Side-chain replacements in a minibinder against a winged helix-turn-helix regulator

The target is a winged helix-turn-helix transcriptional regulator from Hyphomicrobiales.

Target sequence: MSECCPTCGQKLPDDGALQIDYEAGIVVFGGRFASFPKQEFEILAALLESSPRVLSKDQLLARAYPASADEEPEIKIVDVYVCKIRKKLAGIPLNIQTEWGRGYRVILGDLPDA

Starting binder: NSFYLRYEFEKYARLTRRLFARVIANMKRNGRSPAAIREAESYAETFREELAGMTPEDADILKRIYRFFRRRYRNQ

Here is the predicted structure of the unmutated complex.
Amino acid sequence: MSECCPTCGQKLPDDGALQIDYEAGIVVFGGRFASFPKQEFEILAALLESSPRVLSKDQLLARAYPASADEEPEIKIVDVYVCKIRKKLAGIPLNIQTEWGRGYRVILGDLPDA
Amino acid sequence: NSFYLRYEFEKYARLTRRLFARVIANMKRNGRSPAAIREAESYAETFREELAGMTPEDADILKRIYRFFRRRYRNQ
Repeated sequence: MSECCPTCGQKLPDDGALQIDYEAGIVVFGGRFASFPKQEFEILAALLESSPRVLSKDQLLARAYPASADEEPEIKIVDVYVCKIRKKLAGIPLNIQTEWGRGYRVILGDLPDA
Repeated sequence: NSFYLRYEFEKYARLTRRLFARVIANMKRNGRSPAAIREAESYAETFREELAGMTPEDADILKRIYRFFRRRYRNQ
């Protein structure tokens, strides 16, 4: 369809190969899927919406715990969520990169090694 | 109440396992393509891996998985 040169680094896989169901909080790719608790998925969704830009830990925390929440956890919880998300994305071509001193971003990439 | 979490967890784990088993059996009976059958078998395998890492606190996740794949395989 509108698929162009495959050498573009941020191009999503061909139509239908990678699917994200934002209501269910499920990512599907080629016979694999990953499911996410609410806060994990809010973080992943924020990264996807902003890809390939880096989001700070403060930005990610605010997405997972909106201002209406009575208490907000310490910012380090974002690292825990990213760790859990990375493990679940094994075999799915979404790579969460740590940008030291800045935060995280997600890019489309080759399949991560298990 | 941990009884309700365990009940919900066991319920949706069972429903999801049965869903994949029925879908795969129906696909084989109806002569669906090997690729479609392999895909369903891969989802079932992924589900077993996901379930092994879950506790009753994850019952809501199981419910969402069940609803997603029930809809995906509605015609099977």

All structures and effects below come from computation, and none has been measured at the bench.

Step 1. As a result of Y43F, much of the predicted affinity is lost. Binder Y43, in helix 2, lies against target V28, G31 and R32 and makes a backbone-to-backbone hydrogen bond with G31. Phenylalanine lacks only the hydroxyl, yet the variant cannot be placed reliably on the target. The parent's contacts don't explain why that group matters so much.

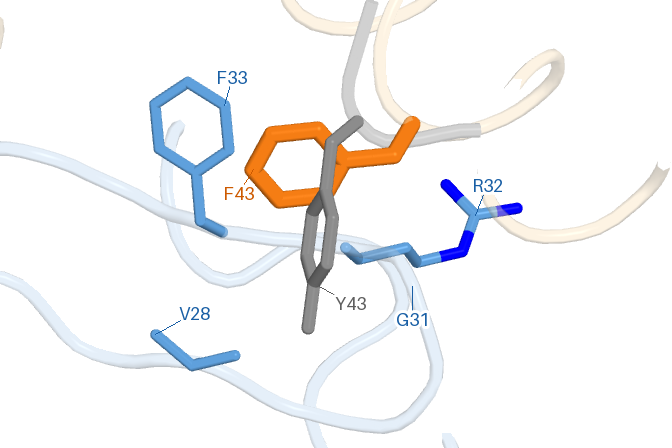
Y43F overlaid on the parent's pose near target V28, G31, R32 and F33, with the old side chain gray, the new one orange and target residues blue. Throughout, dashed lines are the polar contacts of just the one model drawn; the description keeps to bonds found in a majority of the models.

Step 2. The model says I61Y greatly weakens the interface. Binder I61, in helix 3, rests against target P37, and with tyrosine there, no convincing binding arrangement emerges. A long, rigid ring may not fit where a compact aliphatic group does.

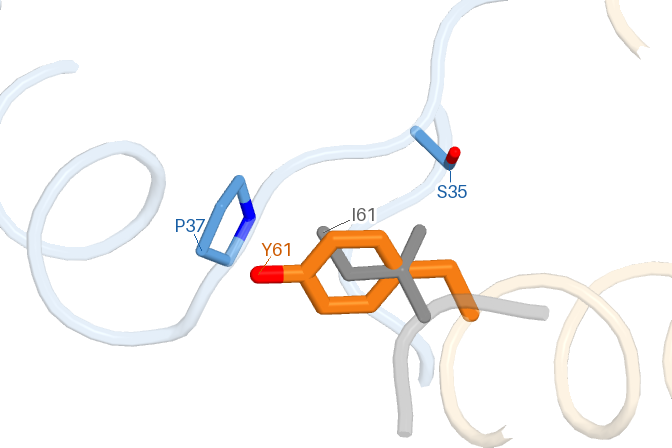
I61Y with target S35 and P37.

Step 3. The predicted outcome of F47M is a large loss of binding. Binder F47, in helix 2, contacts F33, an aromatic residue on a target strand. Methionine is hydrophobic too, but leaves the docking uncertain, suggesting that the ring's size and flat shape matter.

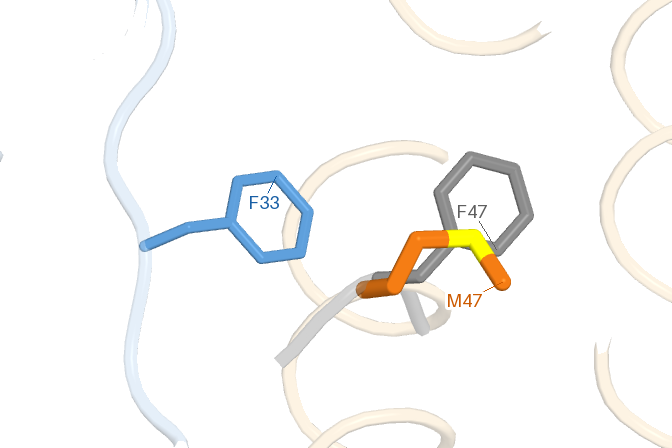
F47M overlaid on the parent's pose beside target F33.

Step 4. Our model suggests that I61A hinders recognition of the target. Alanine gives up the contact with target P37 and only grazes S35. Elsewhere, binder T46 gains a hydrogen bond to the target G31 backbone, while binder E50 loses one to S35. With tyrosine apparently too large and alanine too small, position 61 seems to suit a medium-sized hydrophobe.

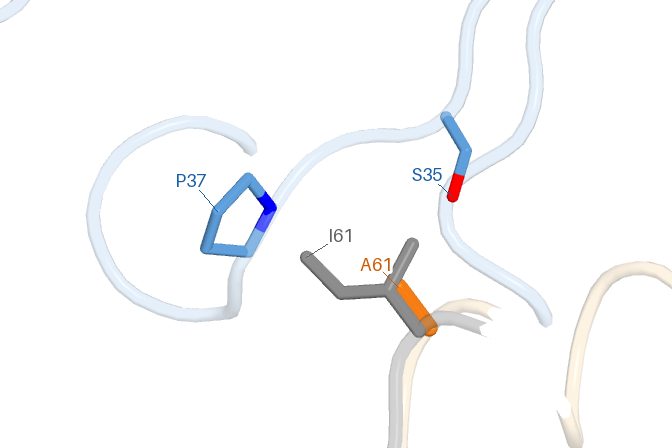
I61A with target S35 and P37.

Step 5. Predicted binding after F69M is weaker. Binder F69, in helix 3, also meets target F33, and methionine keeps that contact. The difference may lie in its quality, since a flexible chain covers an aromatic ring less well than a snugly fitted second ring can.

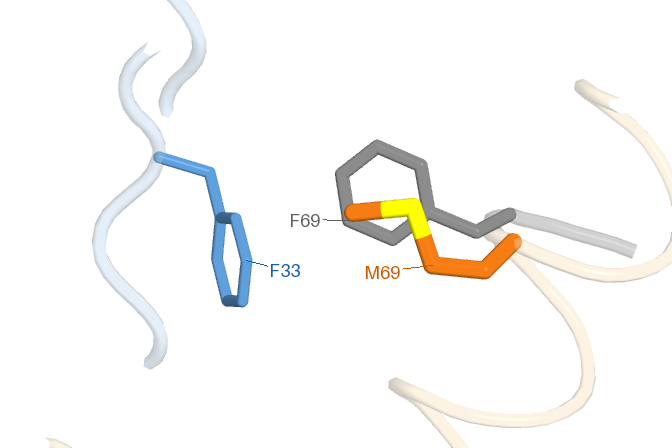
F69M beside target F33.

Step 6. As a result of S42V, computed affinity falls. Binder S42, in helix 2, sits against target G31 and hydrogen-bonds to its backbone. Valine keeps the touch but cannot make the bond. It is also bulkier and branched, which may crowd a spot where the helix passes close to the target's main chain.

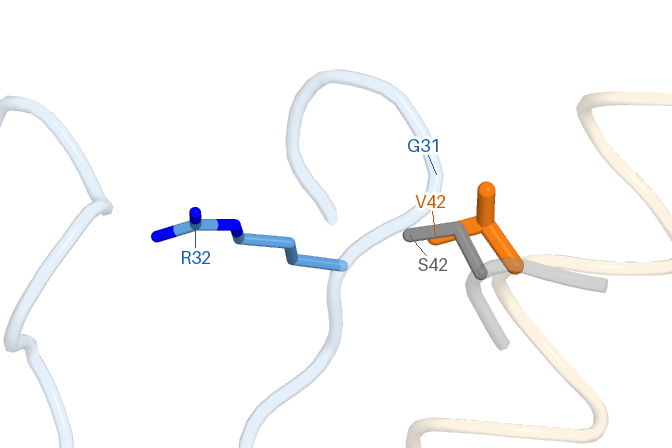
S42V with target G31 and R32.

Step 7. The model says F47S severely weakens the interface. Small, polar serine cannot replace the ring against target F33, and the binder again has no dependable placement. Together with step 3, this points to a need for phenylalanine's shape as well as its hydrophobicity.

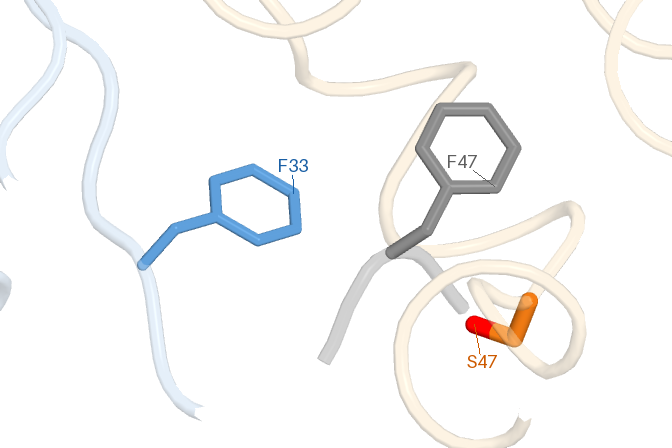
F47S overlaid on the parent's pose beside target F33.

Step 8. The predicted outcome of E39R is a gain in binding. Binder E39, in helix 2, only brushes target G31, whereas arginine reaches loop residues D14 and G16 and forms a salt bridge with D14. Binder Y43 gains a hydrogen bond to D14, and binder R72 gains a salt bridge to D14 and a hydrogen bond to Q19. Removing a negative charge near target D14 and D15 probably lets this acidic loop settle against the binder. E39R joins the parent sequence.

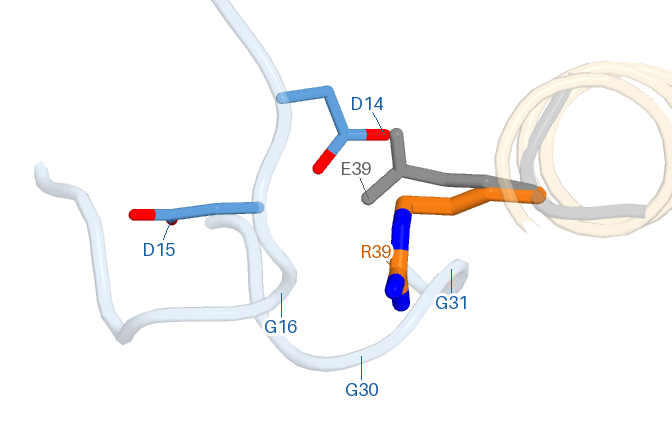
E39R with target D14, D15, G16, G30 and G31, the old binder overlaid on the new pose.

Step 9. Our model suggests that F69M, now on the R39 parent, strongly hinders recognition. Methionine still touches target F33, but binder R39 and Y43 both lose their links to D14. The loop contacts may depend on a good fit around F33.

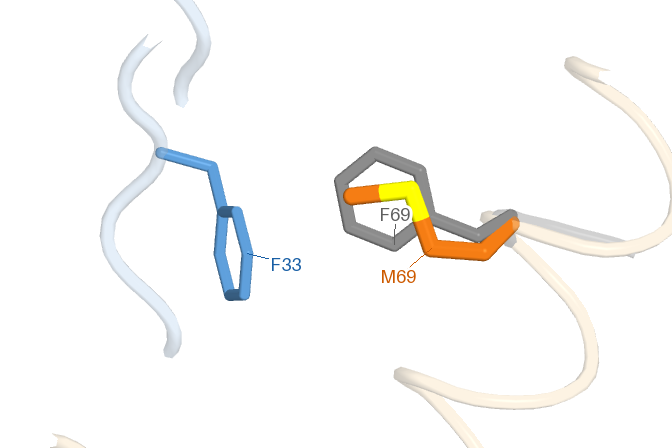
F69M beside target F33.

Step 10. Predicted binding after Y43N is much weaker. The tyrosine lies against target D14, V28, G31 and R32, with hydrogen bonds to D14 and the G31 backbone. Asparagine instead touches G30 and bonds to the backbones of D15 and G31, and the binder shifts. Binder T46 now meets G31 and binder E50 forms a salt bridge with target R32, but the R39 salt bridge and S42 hydrogen bond disappear. Given step 1, this site seems to need both ring and hydroxyl.

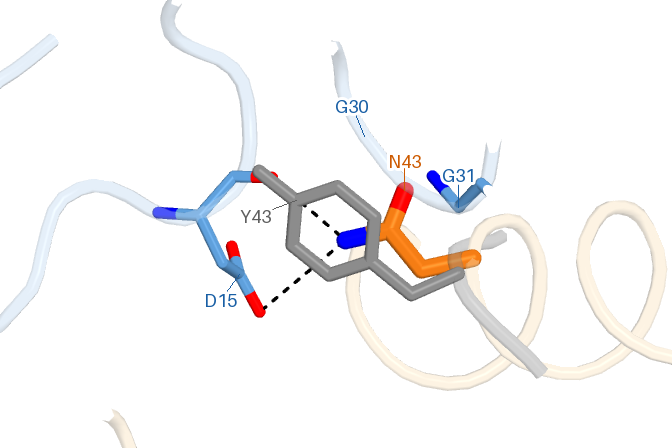
Y43N with target D15, G30 and G31, the old binder overlaid on the new pose.

Step 11. With R72Q, predicted affinity is neither gained nor lost. Binder R72, in helix 3, touches target P13, forms a salt bridge with D14 and hydrogen-bonds to Q19. Glutamine makes no lasting contact, and the bond from binder Y43 to D14 goes too. These polar links evidently add little, perhaps because water competes for them. The parent keeps R72.

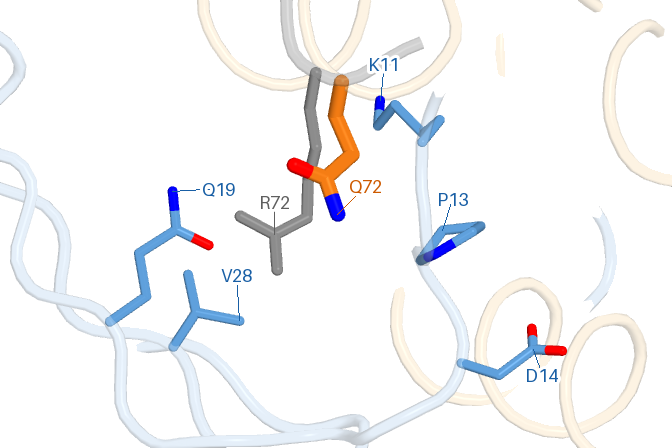
R72Q with target K11, P13, D14, Q19 and V28.

Step 12. The model says E50I strengthens the interface. Binder E50, in helix 2, lies against target F33 and hydrogen-bonds to S35. Isoleucine loses the bond and keeps the F33 contact. A nonpolar neighbor probably suits that ring better than a carboxylate, which is costly to pull out of water. E50I is carried forward.

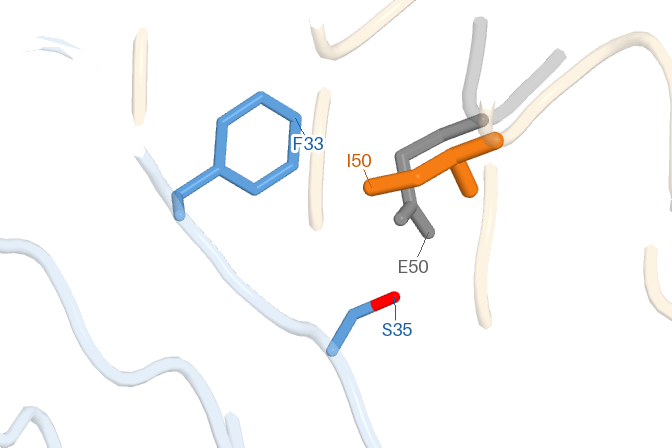
E50I with target F33 and S35.

Step 13. The predicted outcome of S42G is improved binding. Glycine drops serine's hydrogen bond to target G31 and hardly touches that residue, while binder Y43 gains contact with F33. Both valine and glycine remove the bond, with opposite results, so size is the likelier factor. Having no side chain here may let helix 2 sit closer. S42G enters the parent sequence.

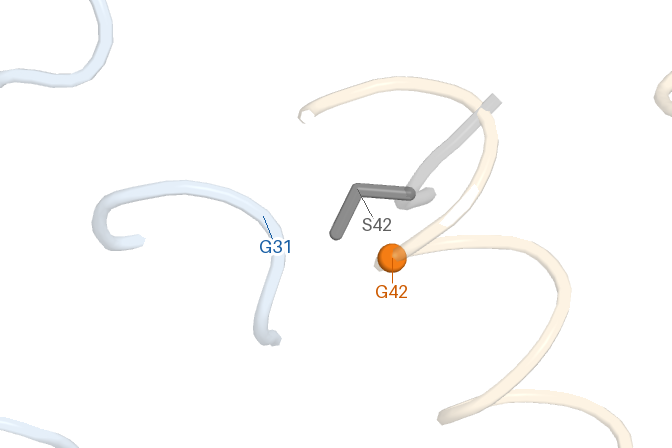
S42G beside target G31.

Step 14. Our model suggests that F69Y badly hinders recognition. The parent's ring contacts target F33, and adding a hydroxyl leaves no trustworthy complex. The site may be too tight or too nonpolar for it. Alongside the methionine results, this suggests a close fit for phenylalanine itself.

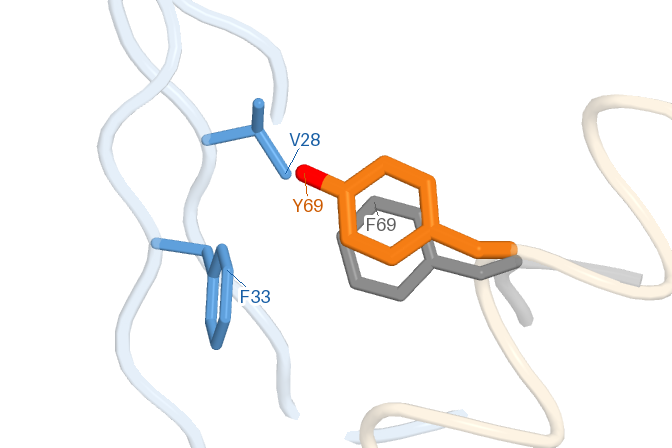
F69Y with target V28 and F33.

Step 15. Predicted binding after R39F is about the same. In the current parent, binder R39 hydrogen-bonds to the target D14 backbone and lies along D15, G16, G30 and G31. Phenylalanine covers those same four residues without the bond. Binder S33 gains hydrogen bonds to target E3, and binder Y43 gains one to the D15 backbone. Positive charge thus looks optional, and the benefit in step 8 may come from removing the acid and covering the loops. R39 stays.

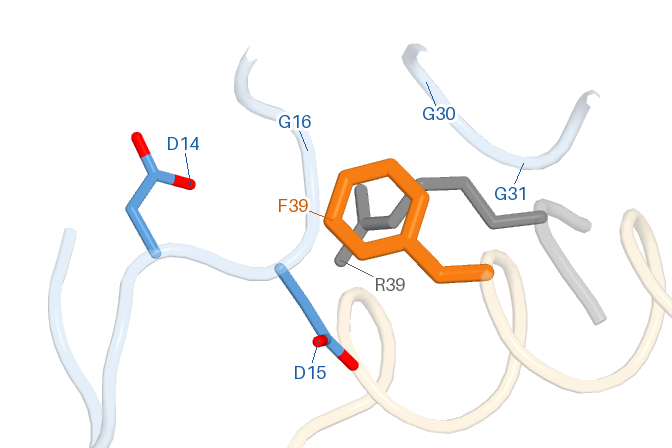
R39F with target D14, D15, G16, G30 and G31.

Step 16. E49Q brings neither a gain nor a loss in computed affinity. Binder E49, in helix 2, forms a salt bridge with target R32, while neutral glutamine has no persistent partner. The pair may be too exposed to contribute much, and E49 remains.

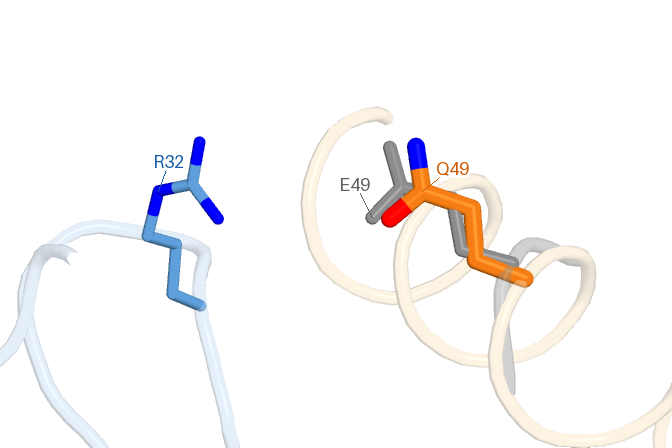
E49Q beside target R32.

Step 17. The model says N75Y leaves the strength of the interface essentially unchanged. Binder N75, in the C-terminal tail, has no stable contact. Tyrosine reaches target L12, and binder R72 picks up contact with P13 and a hydrogen bond to its backbone. Ordering a flexible end may cost about what these contacts return. The replacement is not kept.

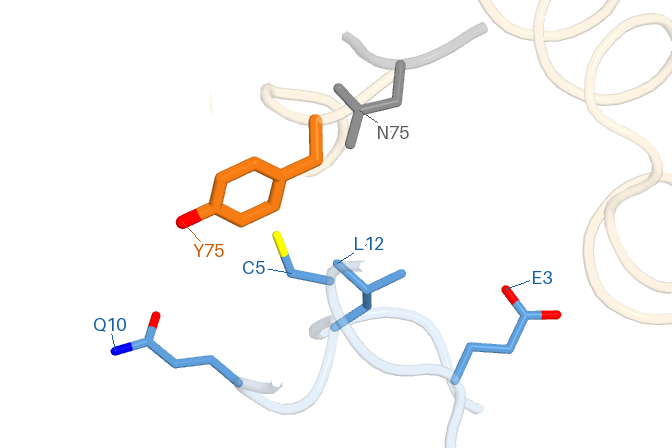
N75Y with target E3, C5, Q10 and L12.

Step 18. The predicted outcome of R32N is no real change in binding. The binder's own R32, in a loop, forms a salt bridge with target D14, which asparagine does not engage. As in steps 11 and 16, an individual charge pair appears dispensable. The parent is unchanged.

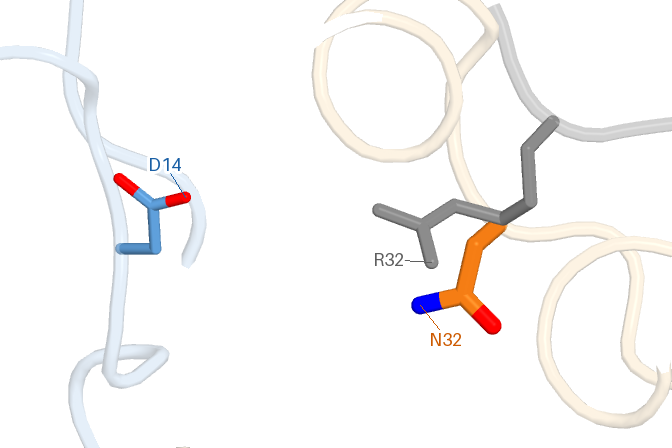
Binder R32N beside target D14.

Step 19. Our model suggests that F68Y has little effect on recognition. Either ring at this helix 3 position lies across target strand residues D21, I26 and V28, and binder R64 adds a contact with A24. Unlike position 69, this site seems to have room for a hydroxyl, though it offers no benefit. F68 is retained.

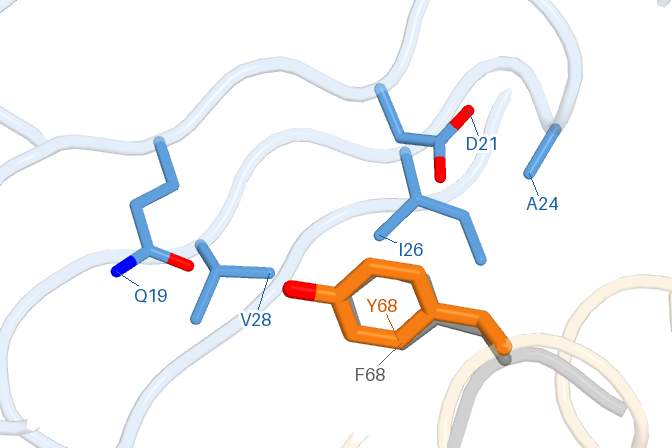
F68Y with target Q19, D21, A24, I26 and V28.

The best design overall carries E39R, S42G and E50I. It is predicted to bind far better than the starting binder, with a confidently modelled interface.

Final binder: NSFYLRYEFEKYARLTRRLFARVIANMKRNGRSPAAIRRAEGYAETFREILAGMTPEDADILKRIYRFFRRRYRNQ

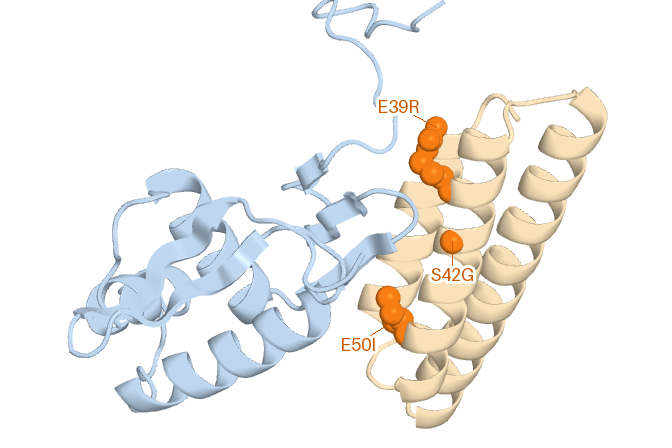
The final complex, with the target pale blue, the binder pale orange and side chains that differ from the start as orange spheres.

For this target, the predictions favor a closely fitted, mostly nonpolar surface around its F33. On the binder, that means phenylalanine at 47 and 69, isoleucine rather than glutamate at 50, and tyrosine at 43, spanning target V28 and G31 to F33. They also favor a medium aliphatic residue at 61 against target P37, phenylalanine or tyrosine at 68 over I26 and V28, and glycine at 42 opposite G31. Position 39 does well with a large, non-acidic side chain, arginine or phenylalanine, along the target's loops. Binder T46 and I65 also touch F33, and R64 bonds to the backbones of target A24 and F36, but these three are untested.

The predictions argue against glutamate at 39 or 50, branched bulk at 42, a much larger or smaller residue at 61, and even conservative replacements at 43, 47 and 69. Individual polar contacts from binder positions 32, 49 and 72, and extra reach from 75, make little computed difference.